Engineer: What are we starting from, and how does it sit?

The target, a metal-dependent hydrolase from Bacteroidota: MSLVDALIDSKSETLKFYDLNSDDLLQSYEPGKWSIREILVHLADAESVLHERIKRVIAEPRQVIWAFDQDLWWQNLDYAHFPLEISKSLFMANRDSVIYLAERHYDGSEKREFIHSQTGLRTLKDEFDKVLWHNQNHLVQIRRALSIKTVC

The starting design, a 70-residue minibinder: DDEYFEDSREERKSPEYREAVLEMLRESPAAREYLAFIQRQTGEEDPMEAFDKWADRAYEERKEKRERRQ

Folding the sequences together gives this model.
Amino acid sequence: MSLVDALIDSKSETLKFYDLNSDDLLQSYEPGKWSIREILVHLADAESVLHERIKRVIAEPRQVIWAFDQDLWWQNLDYAHFPLEISKSLFMANRDSVIYLAERHYDGSEKREFIHSQTGLRTLKDEFDKVLWHNQNHLVQIRRALSIKTVC
Amino acid sequence: DDEYFEDSREERKSPEYREAVLEMLRESPAAREYLAFIQRQTGEEDPMEAFDKWADRAYEERKEKRERRQ
């Protein structure tokens, strides 16, 4: 499966989870971990960050990209109450833009380098791949949270 | 970001990687500002020593954060 096909598939599944009822949204995959709602707000914010990084690395070669601290974002941006319909719209628009950019820029993207403030020398390919892997890892957490509710 | 805490130590040993960093430092004002920052944070004057020390420190901080959440 191509990266673009996988990005489209993960988009479709993620969008369905934004429509979960309020009881499901409160579930977590493990005690003390983020609820599904908080994960979905995070997915929208992470997509926005990764989308801007991808555009910046394409437009501004040899840049420095600074990490964001997702726990501080969760802590200070009210993930328990941020309007989920806003998050859904942000995720969809940013993923559509990433798909468009991947169709045109993913081939050969291992040749476009930048410095990540935490992990060192990285490539545009690494950032495209991260959009997929990060989303898929959080989808596992959401599915886990839903399956725990059913078993109990 | 937290789920992808990679240790870049082996990757950084490659001559191709190190030359790419040095070239970026020569060609990029953003990279030079970053170098100045990490030199202040690590106390290392040599660019590659500063880069290595900073990357190791950042990895250990990410690893500690991940372990606390678990």
């Amino acid at each position: 499966m191509s990266l673009v096909d996988a990005l489209i598939d993960s988009k479709s599944e993620t969008l369905k989870f934004y429509d979960l009822n309020s009881d499901d949204l409160l579930q977590s995959y493990e005690p003390g971990k983020w609820s599904i709602r908080e994960i979905l707000v995070h997915l929208a914010d992470a997509e926005s960050v990764l989308h801007e990084r991808i555009k910046r690395v394409i437009a501004e070669p040899r840049q420095v990209i600074w990490a964001f601290d997702q726990d501080l974002w969760w802590q200070n941006l009210d993930y328990a109450h941020f309007p989920l319909e806003i998050s859904k719209s942000l995720f969809m628009a940013n993923r559509d833009s990433v798909i468009y950019l991947a169709e045109r820029h993913y081939d050969g993207s291992e040749k476009r380098e930048f410095i990540h403030s935490q992990t060192g020398l990285r490539t545009l390919k690494d950032e495209f791949d991260k959009v997929l892997w990060h989303n898929q890892n959080h989808l596992v957490q959401i599915r886990r949270a839903l399956s725990i509710k059913t078993v109990c | 970001d937290d789920e992808y805490f990679e240790d870049s130590r082996e990757e950084r040993k490659s001559p191709e990687y190190r030359e790419a960093v040095l070239e970026m430092l020569r060609e990029s004002p953003a990279a030079r500002e970053y170098l100045a920052f990490i030199q202040r944070q690590t106390g290392e004057e040599d660019p590659m020593e500063a880069f290595d020390k900073w990357a190791d420190r950042a990895y250990e901080e990410r690893k500690e954060k991940r372990e606390r959440r678990q």

Analyst: The binder's second, third and fourth helices gather around the target's strand and loop from Glu113 to Leu121, and also reach target residues Arg62 to Trp66. Its N-terminal loop lies near the target's Arg53 and Trp133. All structures and binding effects here are computed estimates that no experiment has checked.

Engineer: The first step is A30P, in the binder's third helix. What does it do?

Analyst: Ala30 only grazes the target's Gln63 and Val64. The replacement is predicted to boost binding and becomes the running best. Proline rests against Gln63, and binder Leu25 gains contact with target Ile115. Proline often suits the start of a helix, so it may steady this corner.

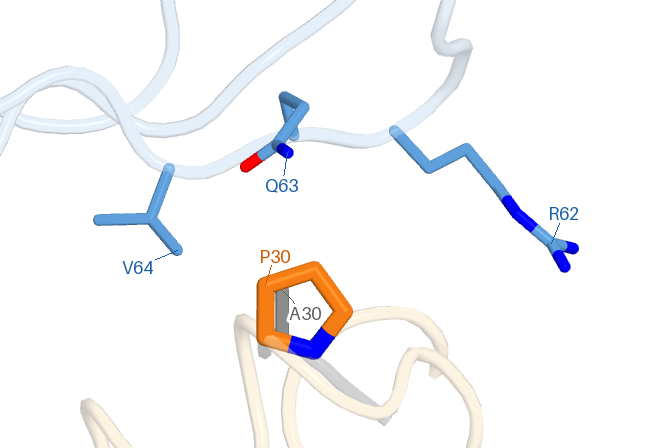
A30P beside target Arg62, Gln63 and Val64, with the old side chain gray, the new one orange and target residues blue. Only one of the repeated predictions is pictured each time, with dashes for its possible hydrogen bonds; the text counts only contacts that most of the models share.

Engineer: What about Y17L/L25I, in the second helix?

Analyst: Tyr17 lies against target Leu121 and hydrogen-bonds to its backbone, while Leu25 touches target Ile115. The modelled interaction gets much weaker. Leu17 still meets Leu121 but has no hydroxyl for the bond, and Ile25 makes no lasting contact. Either loss could be responsible.

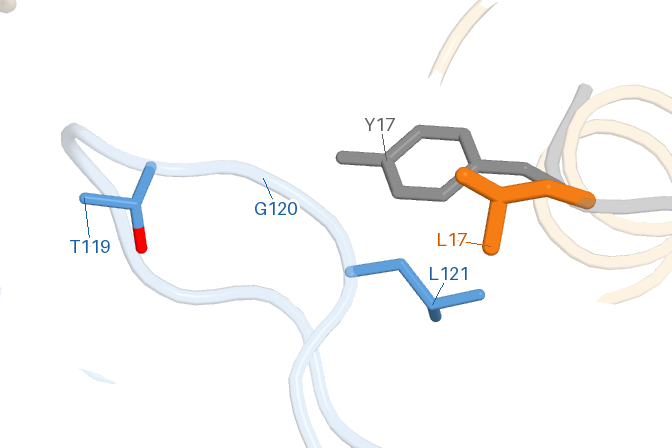
Y17L with target Thr119, Gly120 and Leu121.

Engineer: And M24N/W54T?

Analyst: Met24 spreads across the target's Arg62, Glu113, Phe114 and Ile115, and Trp54 hydrogen-bonds to the backbone of target Ser117. This pair is far inferior by the score. Asn24 bonds to Glu113 but leaves Phe114, and Thr54 hardly reaches Ser117. Both short, polar side chains probably cover too little surface.

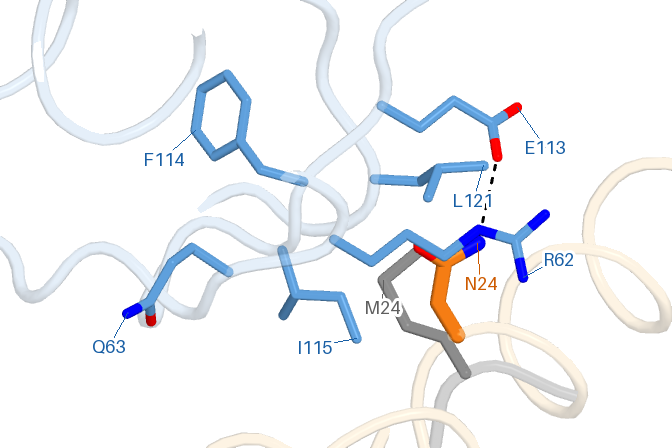
M24N among target Arg62, Gln63, Glu113, Phe114, Ile115 and Leu121.

Engineer: How does P30Y/A31K fare?

Analyst: Pro30 sits on target Gln63, and Ala31 brushes target Val64 and Ile115. The step is predicted to diminish binding sharply. No reliable binding arrangement emerges, so any reason is tentative, but a long, charged lysine may fit poorly beside those nonpolar residues, or tyrosine may crowd the corner.

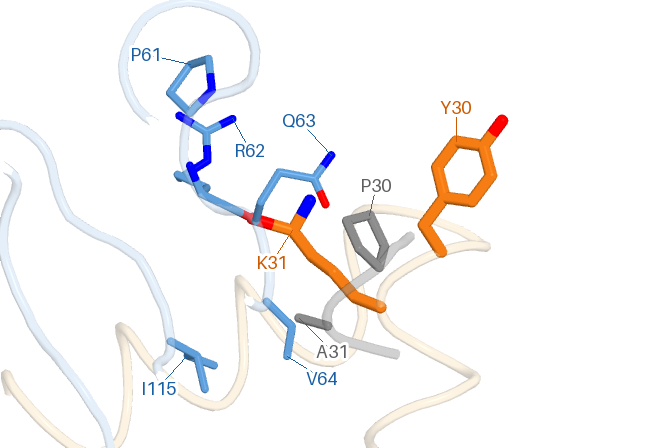
P30Y/A31K near target Pro61, Arg62, Gln63, Val64 and Ile115.

Engineer: What happens with W54A/R62T, in the fourth helix?

Analyst: Binder Trp54 and Arg62 hydrogen-bond to the target backbone at Ser117 and Gln118, respectively. The modelled interaction weakens greatly. Ala54 has no stable contact and Thr62 only skims Gln118. Long side chains seem necessary to reach this loop, though their separate contributions are unknown.

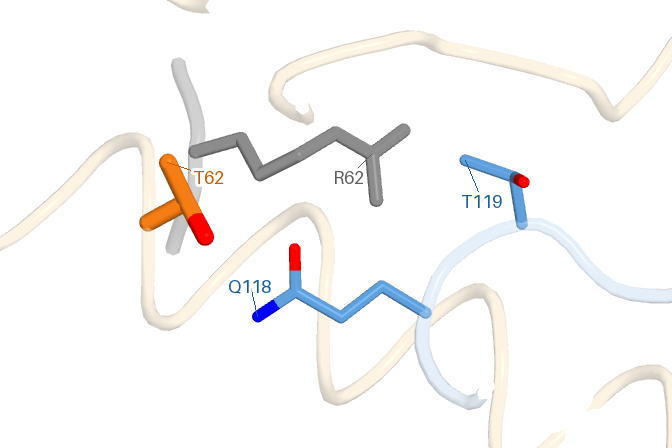
Binder replacement R62T beside target Gln118 and Thr119.

Engineer: Next is D2Q/Q70V, at the binder's two ends.

Analyst: In the running best, Asp2 just brushes target Lys130, and binder Gln70 does the same to target Lys33. The score is essentially level, so the pair is not kept. Gln2 touches target Asp69, while Val70 stays marginal. Neither appears to find much to grip.

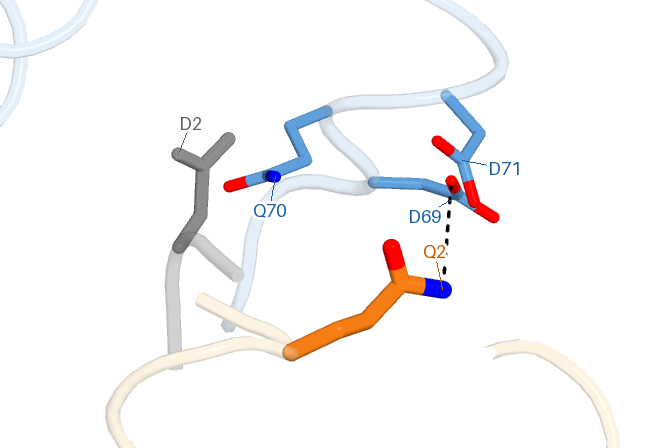
D2Q near target Asp69, Gln70 and Asp71, with the old binder laid onto the new pose.

Engineer: What does P30I/F51Y give?

Analyst: Pro30 contacts target Gln63, and Phe51 lies over target Gly120. The result is inferior by the score. Yet Ile30 adds target Val64, and Tyr51 adds a hydrogen bond to the backbone of target Leu121. The contacts don't explain the decline, though losing proline's rigidity might contribute.

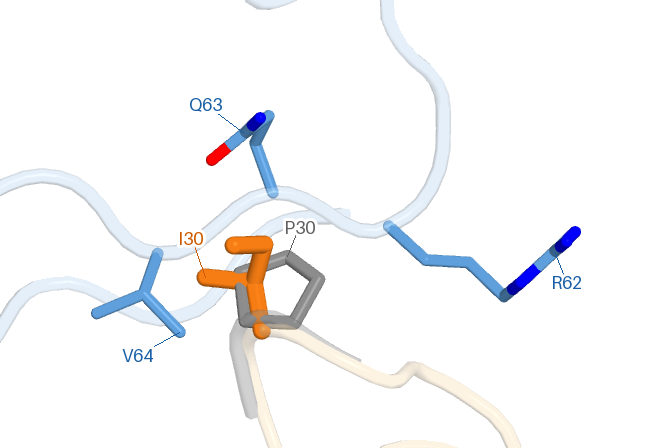
P30I with target Arg62, Gln63 and Val64.

Engineer: What about the charges, with E3R/K65I?

Analyst: Glu3 forms salt bridges with target Arg53 and Lys130 and hydrogen-bonds to target His116, while Lys65 pairs with target Asp69. Predicted binding hardly moves, and the running best stays. Arg3 shifts to target Trp133, Ile65 loses contact, and binder Tyr4 and Phe5 gain contacts. The salt bridges may be worth little, or the rearranged loop may compensate.

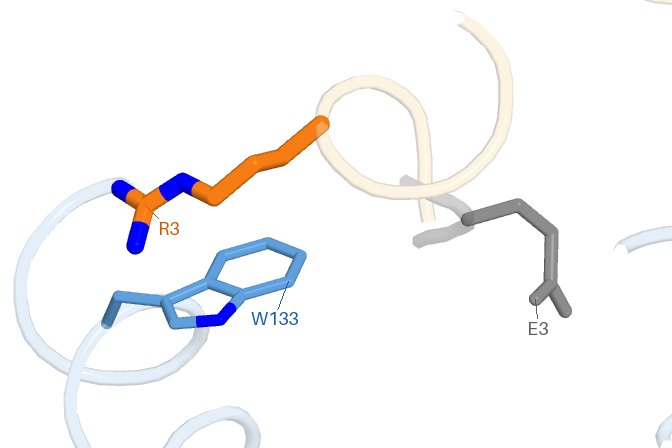
E3R beside target Trp133, with the old binder laid onto the new pose.

Engineer: And V21D/F37W?

Analyst: Val21 nestles against target Leu121, and Phe37 against target Trp66. The modelled interaction becomes far weaker. Trp37 keeps its partner and Asp21 bonds to the Leu121 backbone, but the binder shifts and its Tyr17 loses Leu121 altogether. Placing a charge against that leucine is a plausible cause, though the pair alone cannot establish it.

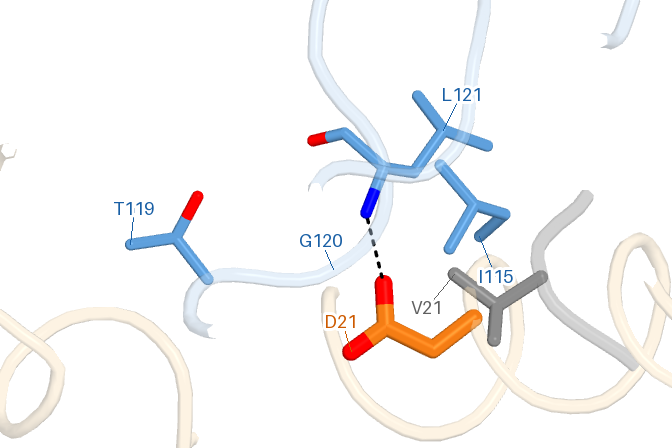
V21D with target Ile115, Thr119, Gly120 and Leu121.

Engineer: How does M24N/P30T compare?

Analyst: Met24 covers target Arg62 and Glu113 through Ile115, and Pro30 meets target Gln63. These replacements are predicted to diminish binding greatly. Thr30 hydrogen-bonds to Gln63, but Asn24 retains only Arg62 and Ile115, and binder Tyr34 loses its bond to target Ser117. Both pairs containing Asn24 fare badly, suggesting that methionine's nonpolar reach matters, although neither isolates it.

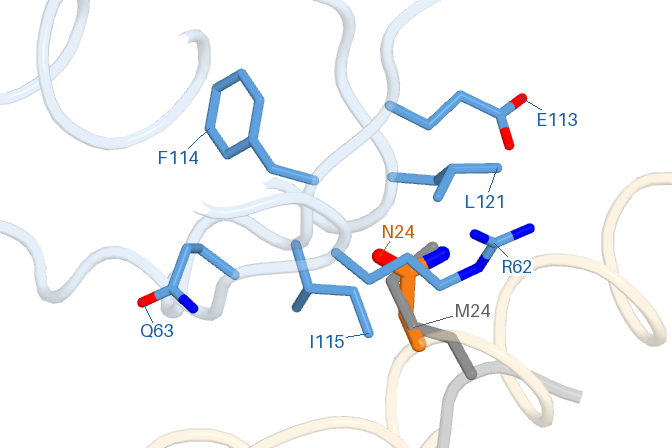
M24N alongside target Arg62, Gln63, Glu113, Phe114, Ile115 and Leu121.

Engineer: What follows from S28N/F51W?

Analyst: Ser28, in a binder loop, hydrogen-bonds to the backbone of target Arg62, and Phe51 covers target Gly120. By the score, the variant is greatly inferior. It has no dependable placement on the target. Both replacements add bulk close to the target's backbone, so crowding is a reasonable guess.

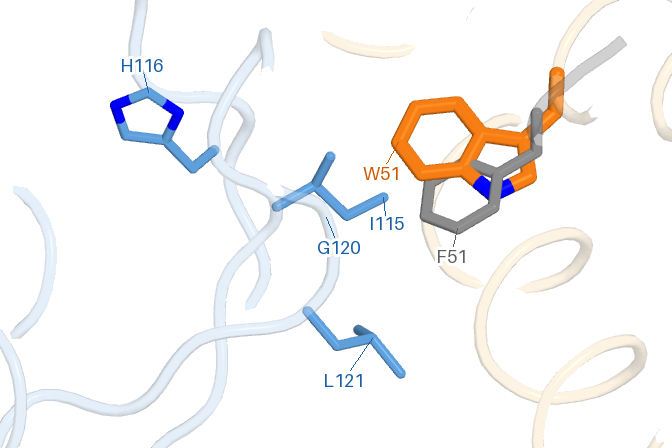
F51W near target Ile115, His116, Gly120 and Leu121.

Engineer: What does E3D do by itself?

Analyst: Glu3 engages the target's Arg53, Lys130 and His116. The modelled interaction is about as strong as before, and Glu3 stays. The shorter aspartate gives up those bonds, merely grazing target Lys130 and Trp133, while the backbone of binder Asp1 bonds to Lys130. As with Arg3, this loop seems able to adapt.

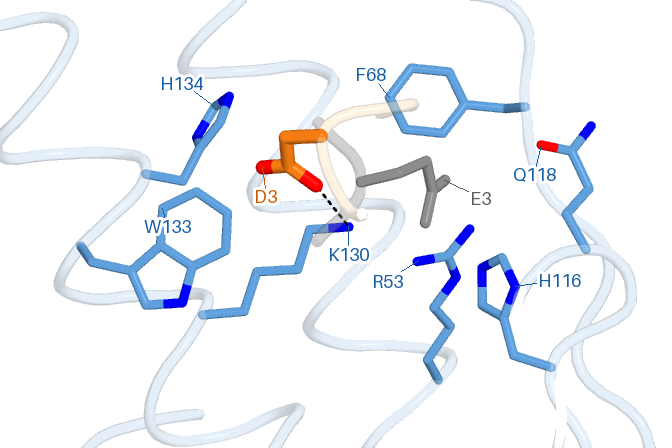
E3D among target Arg53, Phe68, His116, Gln118, Lys130, Trp133 and His134.

Engineer: And F37W alone?

Analyst: Phe37 leans on target Trp66. Predicted binding is practically unchanged, so phenylalanine remains. Tryptophan makes the same contact, and either ring seems adequate. That points to Asp21 as the main trouble in V21D/F37W.

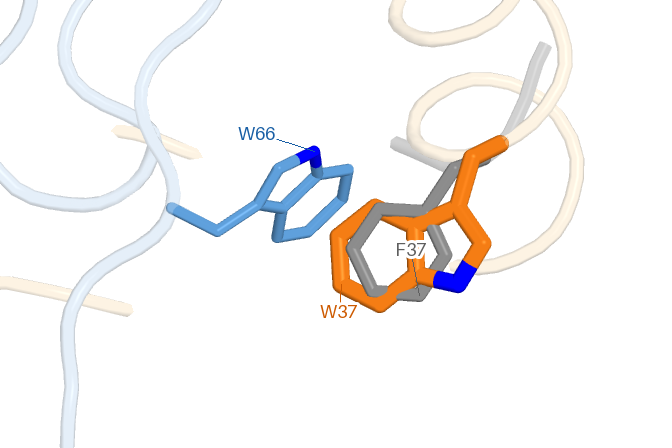
F37W against target Trp66.

Engineer: What about Y34R, in the third helix?

Analyst: Tyr34 fits among the target's Val64, Trp66, Ile115 and Ser117, hydrogen-bonding to the Ser117 backbone. Arginine is predicted to diminish binding severely. The binder no longer settles into a credible position. A flexible, charged side chain probably cannot replace a ring that fills a largely nonpolar site and supplies a well-placed hydroxyl.

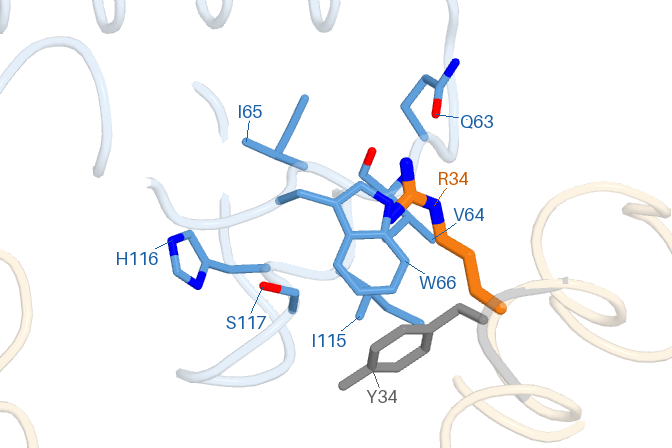
Y34R near target Gln63 through Trp66 and Ile115 through Ser117, with the variant laid onto the earlier design's pose.

Engineer: Where does D2I/L25F lead?

Analyst: Asp2 scarcely meets target Lys130, and Leu25 rests on target Ile115. The modelled interaction gets stronger, making this the running best. Ile2 tucks against the target's Val49, Leu50, Phe68, Lys130 and His134, and its backbone bonds to Lys130. Phe25 keeps Ile115. Filling a hydrophobic patch that neither aspartate nor glutamine used is a likely reason, but Phe25 may share the credit.

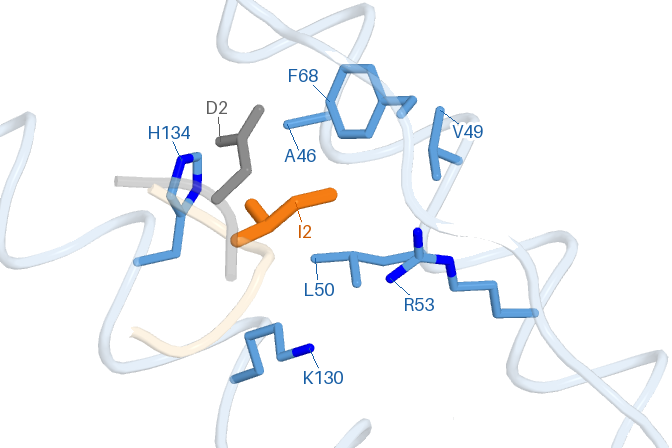
D2I among target Ala46, Val49, Leu50, Arg53, Phe68, Lys130 and His134.

Engineer: Then what does Y4G/R18Q do?

Analyst: Tyr4 now lies against target Arg122, Asp126, Lys130 and Trp133 and bonds to the Asp126 backbone, while Arg18 has no consistent partner. The score shows no real difference, and the pair is dropped. Gly4 only skims Trp133, and Gln18 stays out of contact. Binder Ile2 trades target Val49 for Ala46 and gains a backbone bond to target Gln70, perhaps offsetting the lost ring.

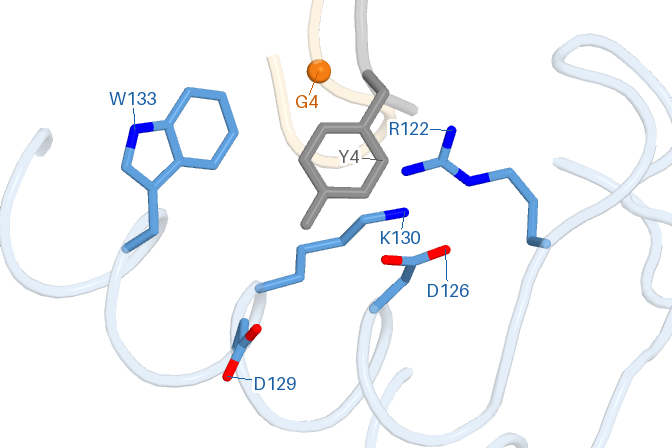
Y4G with target Arg122, Asp126, Asp129, Lys130 and Trp133.

Engineer: And Y4G/A55L?

Analyst: Tyr4 has those same contacts, and Ala55, in the fourth helix, barely reaches target Gln118. This combination is superior by the score and becomes the running best. Leu55 extends over target Gln118, Thr119 and Gly120, while Ile2 resettles as before. Since the other Y4G pair is neutral, leucine's added coverage probably helps, though it is never tested alone.

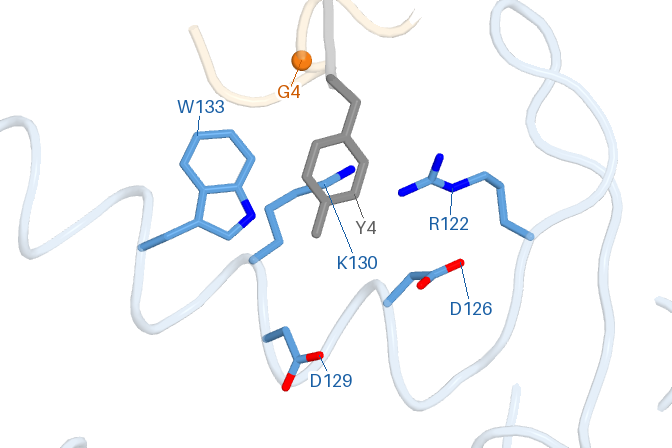
Y4G beside target Arg122, Asp126, Asp129, Lys130 and Trp133.

Engineer: What does L55V change?

Analyst: Leu55 spans target Gln118 to Gly120. The modelled interaction holds roughly steady, and leucine is retained. Valine keeps only Thr119, which suggests that reaching this residue may be enough.

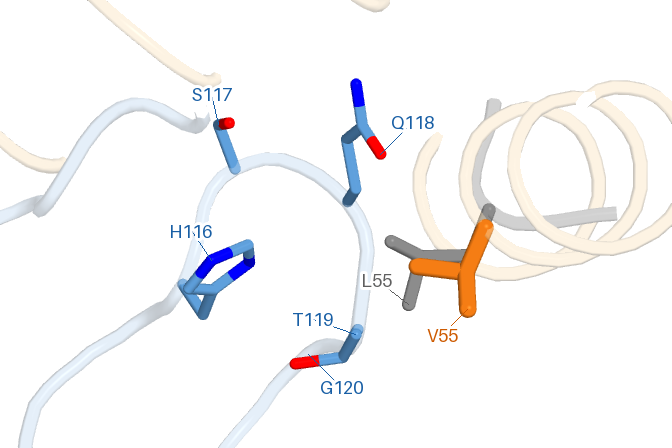
L55V with target His116 through Gly120.

Engineer: Which design is best overall?

Analyst: The one carrying D2I/Y4G/L25F/A30P/A55L. It is far superior to the start by the score, and its interface is predicted with confidence.

Its sequence is: DIEGFEDSREERKSPEYREAVLEMFRESPPAREYLAFIQRQTGEEDPMEAFDKWLDRAYEERKEKRERRQ

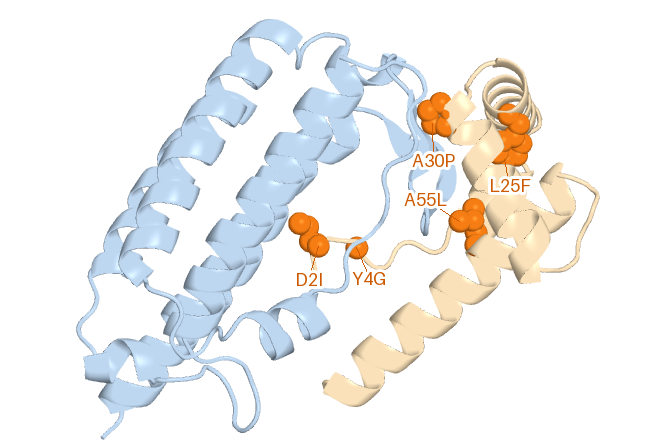
The whole final complex, with the target pale blue, the binder pale orange and side chains that differ from the start as orange spheres.

Engineer: So what does this target want from a binder?

Analyst: The predictions favor nonpolar coverage around the target's Ile115 to Leu121, together with hydrogen bonds to its backbone. On the binder, the clearest case is Tyr34, between target Trp66 and Ile115. Mostly paired replacements also support Met24 across the strand, Val21 and Tyr17 at Leu121, and the long reach of Trp54 and binder Arg62 to the Ser117 and Gln118 backbone.

They also favor proline at binder position 30, a hydrophobic residue at 2 facing target Leu50 and Phe68, leucine or valine at 55, and leucine or phenylalanine at 25. Position 37 accepts either large ring tried, while Tyr4 and the salt bridges of Glu3 and Lys65 appear dispensable.

They argue against charge at binder positions 21 and 34, short polar residues at 24, and shrinking 54. Extra bulk at 28, 30, 31 or 51 is suspect, though tested only in pairs. A new hydrogen bond is no guarantee either, since several variants gain one and are still predicted to bind more weakly.